A tyrosine on a strand of the target, a DUF1579 domain-containing protein from Alteromonadales, lies among leucines and a tryptophan in the patch where a 74-residue helical minibinder is modelled to sit.

Target sequence: MKVWLVISILFFSCNSLAKCEDQGFRQFDFWLGDWSVTSVGGLESGRNRITREYDGCVIKESYTTELGYRGESINIYDASTHRWHQTWVDNSGLLLRLDGEFHEGKMVLQGDRKNAAGIKVTDKITWTANPDGTVRQVWLSKQGAEKWQIVFDGLYKKETEK

Starting binder sequence: MSKFDNYTPRGKAIFRKFKKLIKEFIEKYGNNPLARFLLKRLESFSEDEMFKLYKKFKRYKKEVEKAQKELDEE

Predicted structure:
């Protein structure tokens, strides 16, 4: 009656407690907050609410404008590839599937789609964390072999608290 | 809900110019969902809202063209 302790030591079965604790999950945290977003040319400001969801595993975006344009995105770091994914949807019917990575204060996500004419479009969106706490977002698109064209260039400033 | 029928004759003329301008912008910069949304919903704005948007859109277009020229030179 003396060998029972050996079996207890061999129960190291579970180190699979999947938490979003890899430092990669925090790479987009500079984007968290309630923002006023103003485009180049100052057409209209949007409001973008960026929240941490699913125990910190997901960053969710909710974008609105006074004109009624609105959209949402879900963003997640894939620890198995060390890359980020975004899915964007909006009330113009646009779907983006973007993938990429964070490097030196910039998040760069890219993806392909087809436009209504069946032409391949590549979207590239870059978020830059500025030292003053603002965020710059530049969205470029390229149709076929054409040059990159600006879709959106905006500056995020934190909303004043109520 | 369309508000175009309530426009003055001058407002209708400006609306047609604005619609043409948005279409030309989309053709040139084709992947702008805000411009596509605006085009789809343009008739839902009052005449006064449409006038304000027209002025703002012309300014926006000019600044986008400036930024695009700078990008092309890189």

That tyrosine, target Y69, meets P33, L34 and F37 on the binder's helix 2, while the end of helix 3 runs along target K147 to I150. Every structure and binding effect described here is predicted by computation, and none has been measured. Each trial mutates the parent, the best binder design so far.

## Trial 1: P33V and Y60F

Binder P33 rests against target Y69, L94 and W139, and binder Y60, in helix 3, against target L43. Carrying P33V and Y60F, the modelled complex appears less stable than the parent's, and both mutations are dropped. F60 keeps its contact, but V33 loses target L94. Binder L34 and F37 also lose target Y69 and N91, respectively, suggesting that helix 2 sits less well, although neither mutation is tested alone.

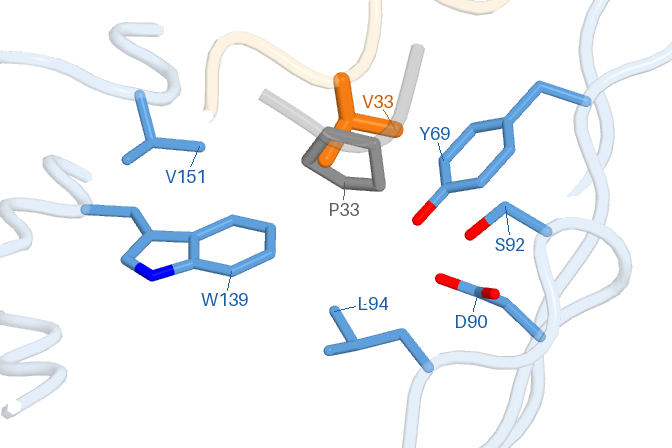
P33V near target Y69, L94 and W139, with the old side chain in gray, the new one in orange and target residues in blue. Each close-up shows one of several predicted models, with close polar atoms joined by dashes; the discussion ignores those that don't recur across predictions.

## Trial 2: F37Y, K40Q and D72N

In helix 2, F37 lies against target L67, G68, Y69 and N91, and K40 has no steady partner. In helix 3, D72 forms a salt bridge with target K147. Predicted binding for F37Y, K40Q and D72N is flat, so the parent stays. Y37 and Q40 hydrogen-bond to the target backbone at G68 and S92, respectively, but Y37 leaves target L67 and the neutral N72 gives up the salt bridge. Gains and losses may cancel.

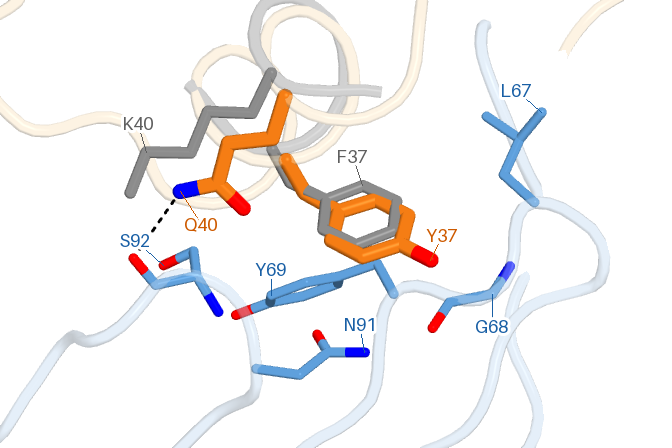
F37Y and K40Q beside target L67, G68, Y69, N91 and S92.

## Trial 3: N32V, K40Q and F45Y

In the binder's loops, N32 hydrogen-bonds to the backbone of target V151 and F45 leans on target L67, while K40 remains unpartnered. The computed binding call for N32V, K40Q and F45Y is a gain, and all three carry forward. V32 and Y45 only graze the old partners, but Q40 and binder R36 bond to the backbone of target S92. Binder R41 bonds to the backbone of target N91, and binder L34 reaches target E44. Better anchoring of helix 2 may explain the gain, which belongs to the mutations as a set.

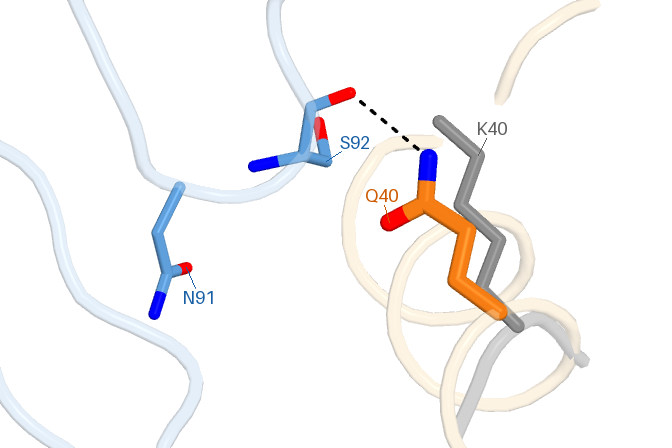
K40Q beside target N91 and S92.

## Trial 4: V32D, Q40Y and Q68W

Binder V32 grazes target V151, and Q40 bonds to target S92. Q68, in helix 3, hydrogen-bonds to the target backbone at W148 and I150 and lies against target Q149. Predicted binding strength for the V32D, Q40Y and Q68W variant seems far lower than for the parent, which stays. The variant cannot be placed reliably on the target, so its contacts are unknown. Bulky rings replacing hydrogen-bonding glutamines, or a charge beside a nonpolar target residue, could be responsible.

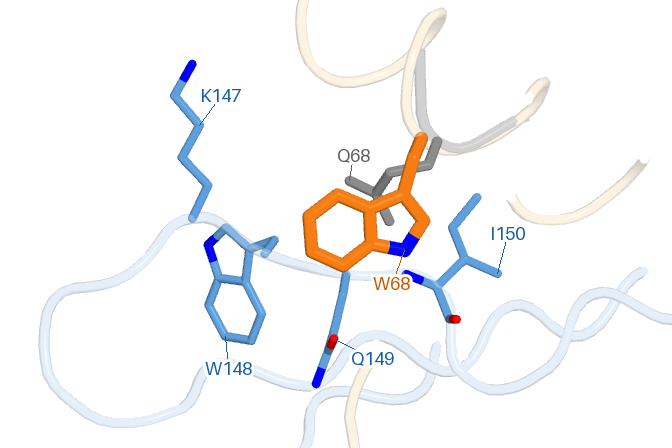
Q68W with target K147, W148, Q149 and I150.

## Trial 5: L34I and L53I

Binder L34 contacts target L43, E44 and Y69, and L53, in helix 3, contacts target L67. If L34I and L53I are introduced, binding is predicted to improve, and this variant becomes the parent. I34 keeps target L43 and Y69, and I53 keeps target L67. With no new partner, the contacts do not explain the gain; isoleucine, equal in size but differently branched, may fit better at either position.

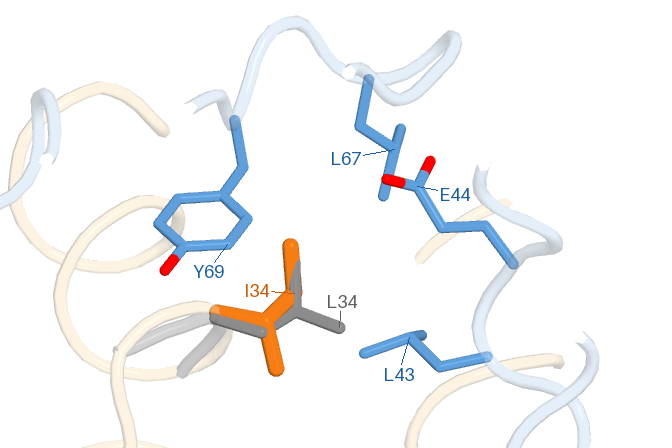
L34I among target L43, E44, L67 and Y69.

## Trial 6: P33H and R59Q

Binder P33 now rests on target Y69 and W139, while R59, in helix 3, brushes target G41 and G42. For the P33H and R59Q variant, we would expect binding to be far weaker than the parent's, and it is discarded. H33 keeps both aromatic partners and adds target F152, and Q59 still brushes target G41. The contacts alone do not account for so large a loss. A larger, polar ring may suit this nonpolar patch poorly, though R59Q could contribute.

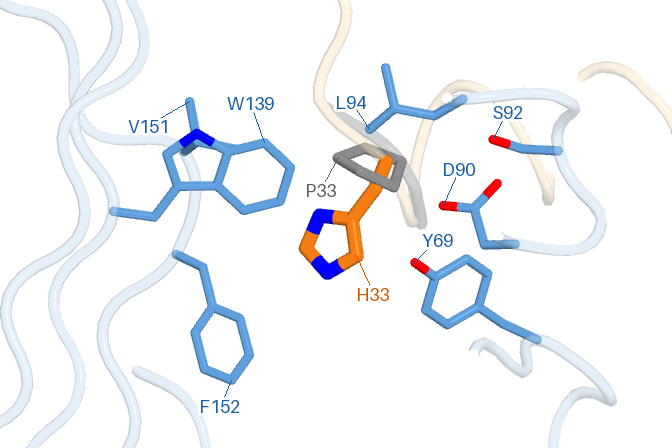
P33H near target Y69, L94, W139 and F152.

## Trial 7: R41K and F57Y

R41, in helix 2, bonds to the backbone of target N91, and F57, in helix 3, touches target L43. Carrying R41K and F57Y, the modelled complex appears less stable than the parent's, so neither is kept. Y57 retains target L43, but K41 has no lasting contact, perhaps because lysine lacks arginine's reach. Binder K28 loses its bond to target Q149 and Q40 its packing with target S92. New contacts from binder P33 to target L94 and binder Y60 to target E44 apparently do not compensate.

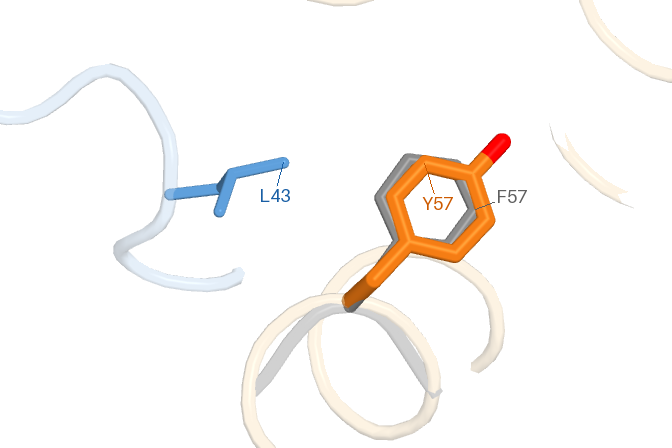
F57Y beside target L43.

## Trial 8: E27L and P33I

E27, in helix 1, lightly touches target Q143, and binder P33 sits on target Y69 and W139. Predicted binding for E27L and P33I is down, leaving the parent in place. L27 makes no steady contact, whereas I33 keeps both partners and adds target L94. Valine, histidine and isoleucine at position 33 all accompany losses, always alongside another mutation. Proline's constrained backbone at the start of the helix may matter more than extra contact.

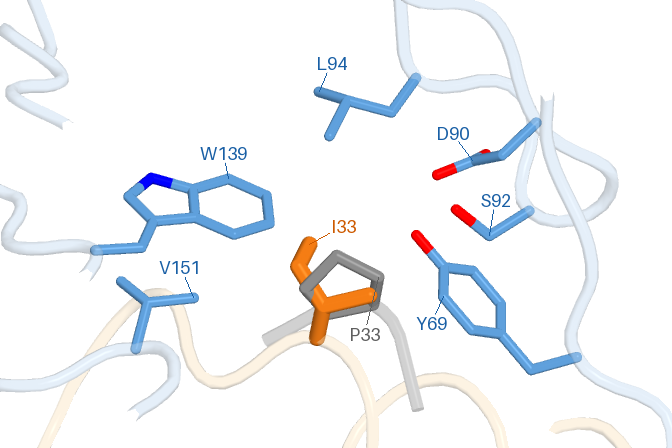
P33I near target Y69, L94 and W139.

## Trial 9: R59K

Binder R59 only skims target G41 and G42. The computed binding call for R59K is no change, and the parent stays. K59 skims target G41 alone, and binder Y29 loses contact with target Q149. Exchanging one positive side chain for another at the rim of the interface probably matters little.

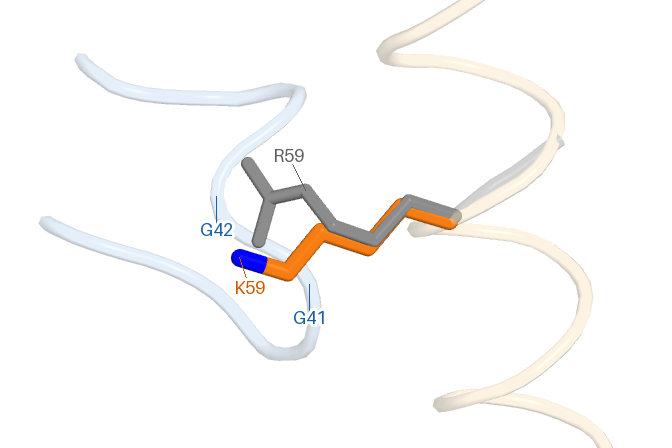
R59K beside target G41 and G42.

## Trial 10: G30P

Binder G30, in the loop between helices 1 and 2, grazes target Q143. Predicted binding strength for the G30P variant seems higher than for the parent, and the mutation carries forward. P30 itself only brushes target Q143 and Q149, but its neighbour N31 now nestles against target V121 and S141 and hydrogen-bonds to the latter. Binder Q40 loses its packing with target S92. Proline probably stiffens a flexible loop in a shape that presents N31 to the target.

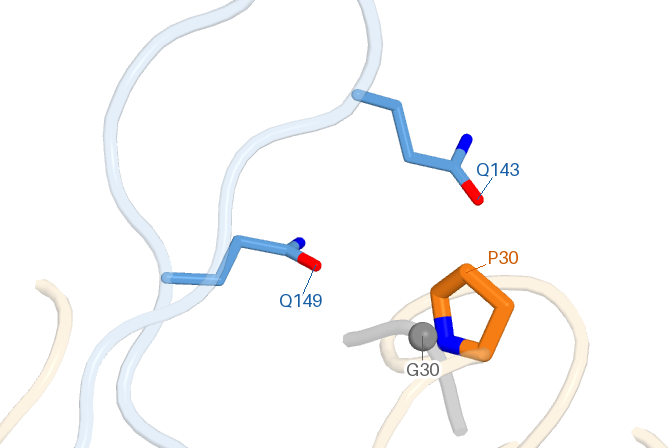
G30P beside target Q143 and Q149.

## Trial 11: R36K and Q68N

R36, in helix 2, now just grazes target S92, while binder Q68 bonds to the backbone of target W148 and I150 and contacts target Q149. If R36K and Q68N are introduced, binding is predicted to stay about the same, and neither is adopted. K36 grazes the same serine, the shorter N68 keeps only the bond to target I150, and binder N31 loses target V121. That remaining bond may be enough to hold this end of helix 3.

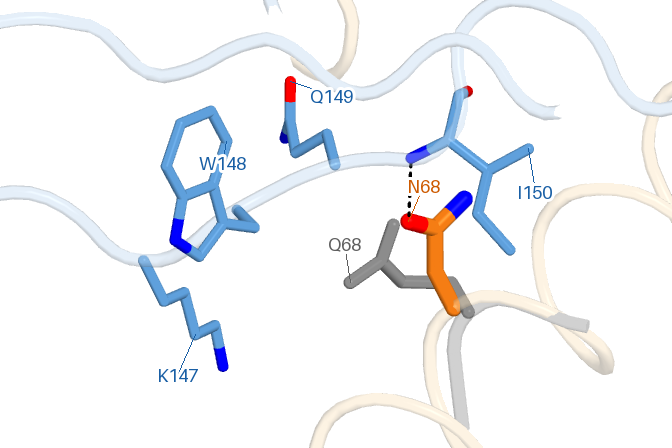
Q68N alongside target K147, W148, Q149 and I150.

## Trial 12: N31E and Q68N

Binder N31 contacts target V121 and bonds to target S141, and binder Q68 spans target W148 to I150. For the N31E and Q68N variant, we would expect binding on par with the parent's, so the parent stays. E31 keeps the packing and trades the serine bond for a salt bridge to target R113 and hydrogen bonds to target N115 and Q143. N68 bonds to and rests against target I150. The cost of stripping water from glutamate may offset its new interactions.

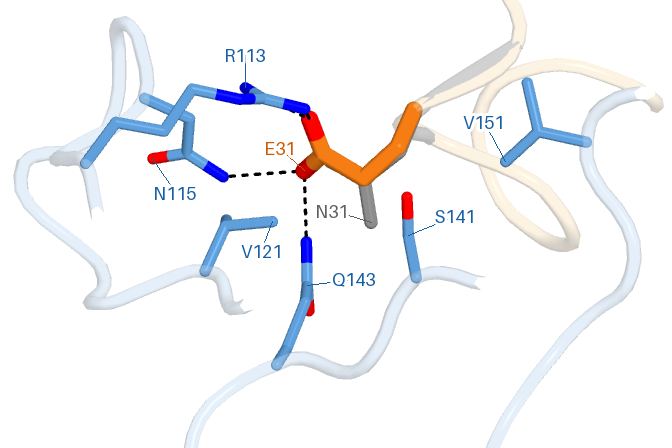
N31E among target R113, N115, V121, S141 and Q143.

## Trial 13: I34Y and I53M

In this parent, I34 touches target L43, E44 and Y69, and I53 touches target L67. Carrying I34Y and I53M, the modelled complex appears far less stable, and both isoleucines stay. Y34 and M53 keep the same partners, while binder K56 gains target L43 and binder Y60 loses target G41. These small shifts do not explain the size of the loss. Tyrosine may crowd a space suited to an aliphatic side chain, or flexible methionine may fit less snugly.

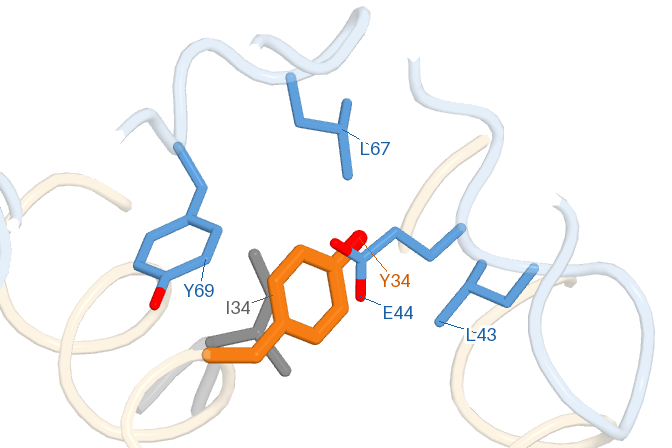
I34Y among target L43, E44, L67 and Y69.

## Trial 14: N31E, F37Y and F51K

Binder N31 sits against target V121 and S141, and F37 covers target L67 to Y69 and N91. F51, in helix 3, has no steady target partner. Predicted binding for N31E, F37Y and F51K is flat, and none is kept. E31 again engages target R113, N115 and Q143, Y37 exchanges contact with target L67 for a bond to the backbone of target G68, and K51 stays off the interface. Both interface mutations look like even trades.

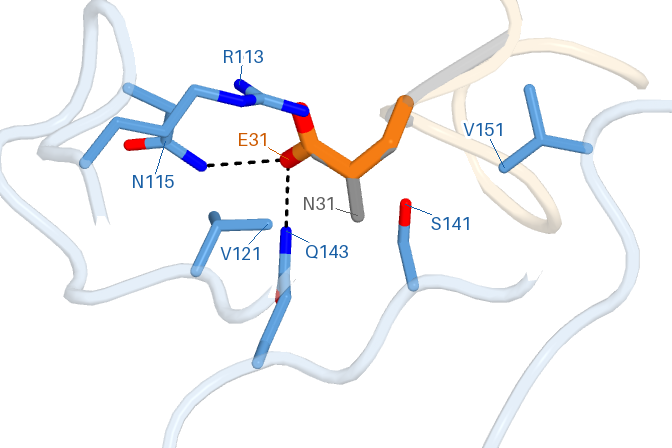
N31E with target R113, N115, S141 and Q143.

## Trial 15: N31E

Binder N31, which touches target V121 and bonds to target S141, is now mutated alone. The computed binding call for N31E is no change, so asparagine stays. E31 forms the same salt bridge and hydrogen bonds as before, and binder Y60 loses target G41. This suggests that the companion mutations in trials 12 and 14 hide no gain from the added charge.

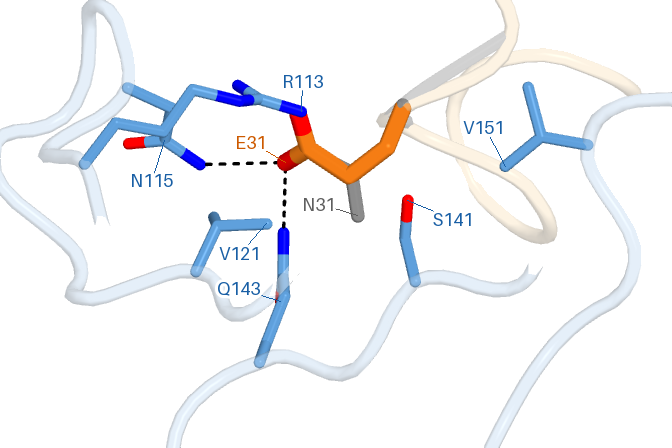
N31E near target R113, N115, V121 and Q143.

## Trial 16: Q68N

Binder Q68 bonds to the backbone of target W148 and I150 and lies along target Q149. Predicted binding strength for the Q68N variant seems level with the parent, which is retained. N68 keeps just the backbone bond to target I150. With the mutation isolated, the shorter amide appears sufficient here.

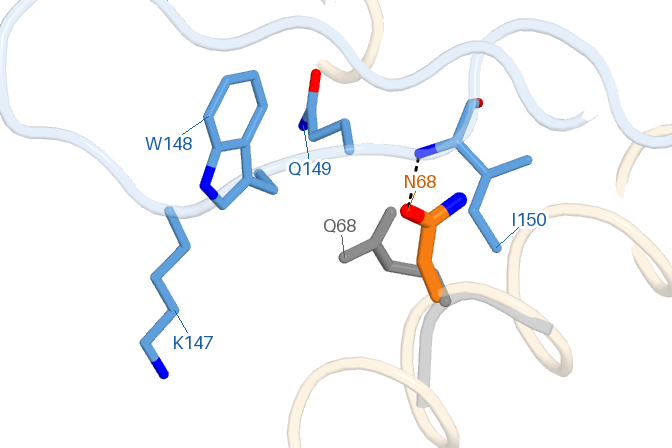
Q68N beside target W148, Q149 and I150.

## Trial 17: F37Y and R59K

Binder F37 lies across target L67, G68, Y69 and N91, and binder R59 brushes target G41. If F37Y and R59K are introduced, binding is predicted to stay about the same, and the parent is unchanged. Y37 hydrogen-bonds to the backbone of target L67 and G68 but gives up packing with that leucine, and K59 has no steady contact. The hydroxyl's bonds may merely replace bonds to water.

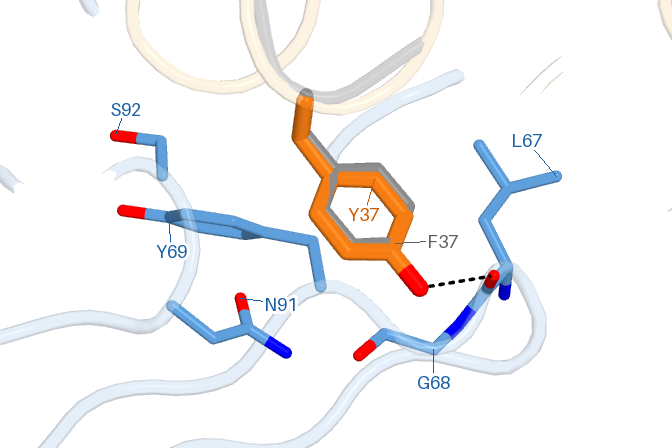
F37Y among target L67, G68, Y69 and N91.

## Trial 18: F37Y, R59K and Y60F

Binder F37 and R59 start from those same contacts, and binder Y60 rests on target G41, L43 and E44. For the F37Y, R59K and Y60F variant, we would expect binding on par with the parent's, and it is not adopted. Y37 and K59 behave as before, and F60 keeps all of the tyrosine's partners. The hydroxyl at position 60 seems dispensable, which points to P33V as the likelier cause of the loss in trial 1, although the parent differs.

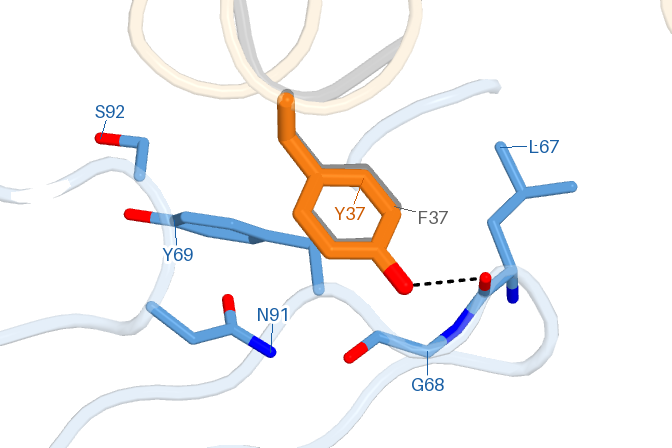
F37Y beside target L67, G68, Y69, N91 and S92.

## The resulting design

The best design is the one from trial 10, carrying G30P, N32V, L34I, K40Q, F45Y and L53I. It is predicted to bind far better than the starting design, with a confidently modelled interface.

Final binder sequence: MSKFDNYTPRGKAIFRKFKKLIKEFIEKYPNVPIARFLLQRLESYSEDEMFKIYKKFKRYKKEVEKAQKELDEE

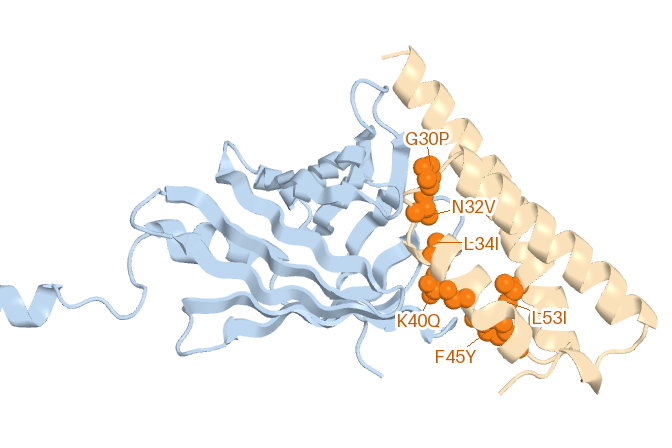
The whole final complex, with the target in pale blue, the binder in pale orange and side chains that differ from the start as orange spheres.

## What the target wants from a binder

The predictions favor a closely fitted nonpolar centre over target Y69, L43, L67, L94 and W139. On the binder, this means proline at 33, isoleucines at 34 and 53 (tested as a pair), and an aromatic ring at 37 and 60, where either phenylalanine or tyrosine appears to serve. Proline at binder position 30, the only mutation with an isolated gain, seems to help by shaping the adjoining loop.

Around that centre, the predictions favor polar side chains that reach the target's backbone: binder Q40 to target S92, R41 to target N91, Y45 to target L67, and glutamine or asparagine at 68 to target I150. Binder D72 pairs with target K147, but adding a salt bridge from position 31 brings no predicted benefit, and position 59 accepts either arginine or lysine.

The predictions argue against replacing binder P33, combining I34Y with I53M, combining R41K with F57Y, or placing aspartate at 32 together with large aromatics at 40 and 68. Each of these losses comes from combined mutations, so the share due to any one remains uncertain.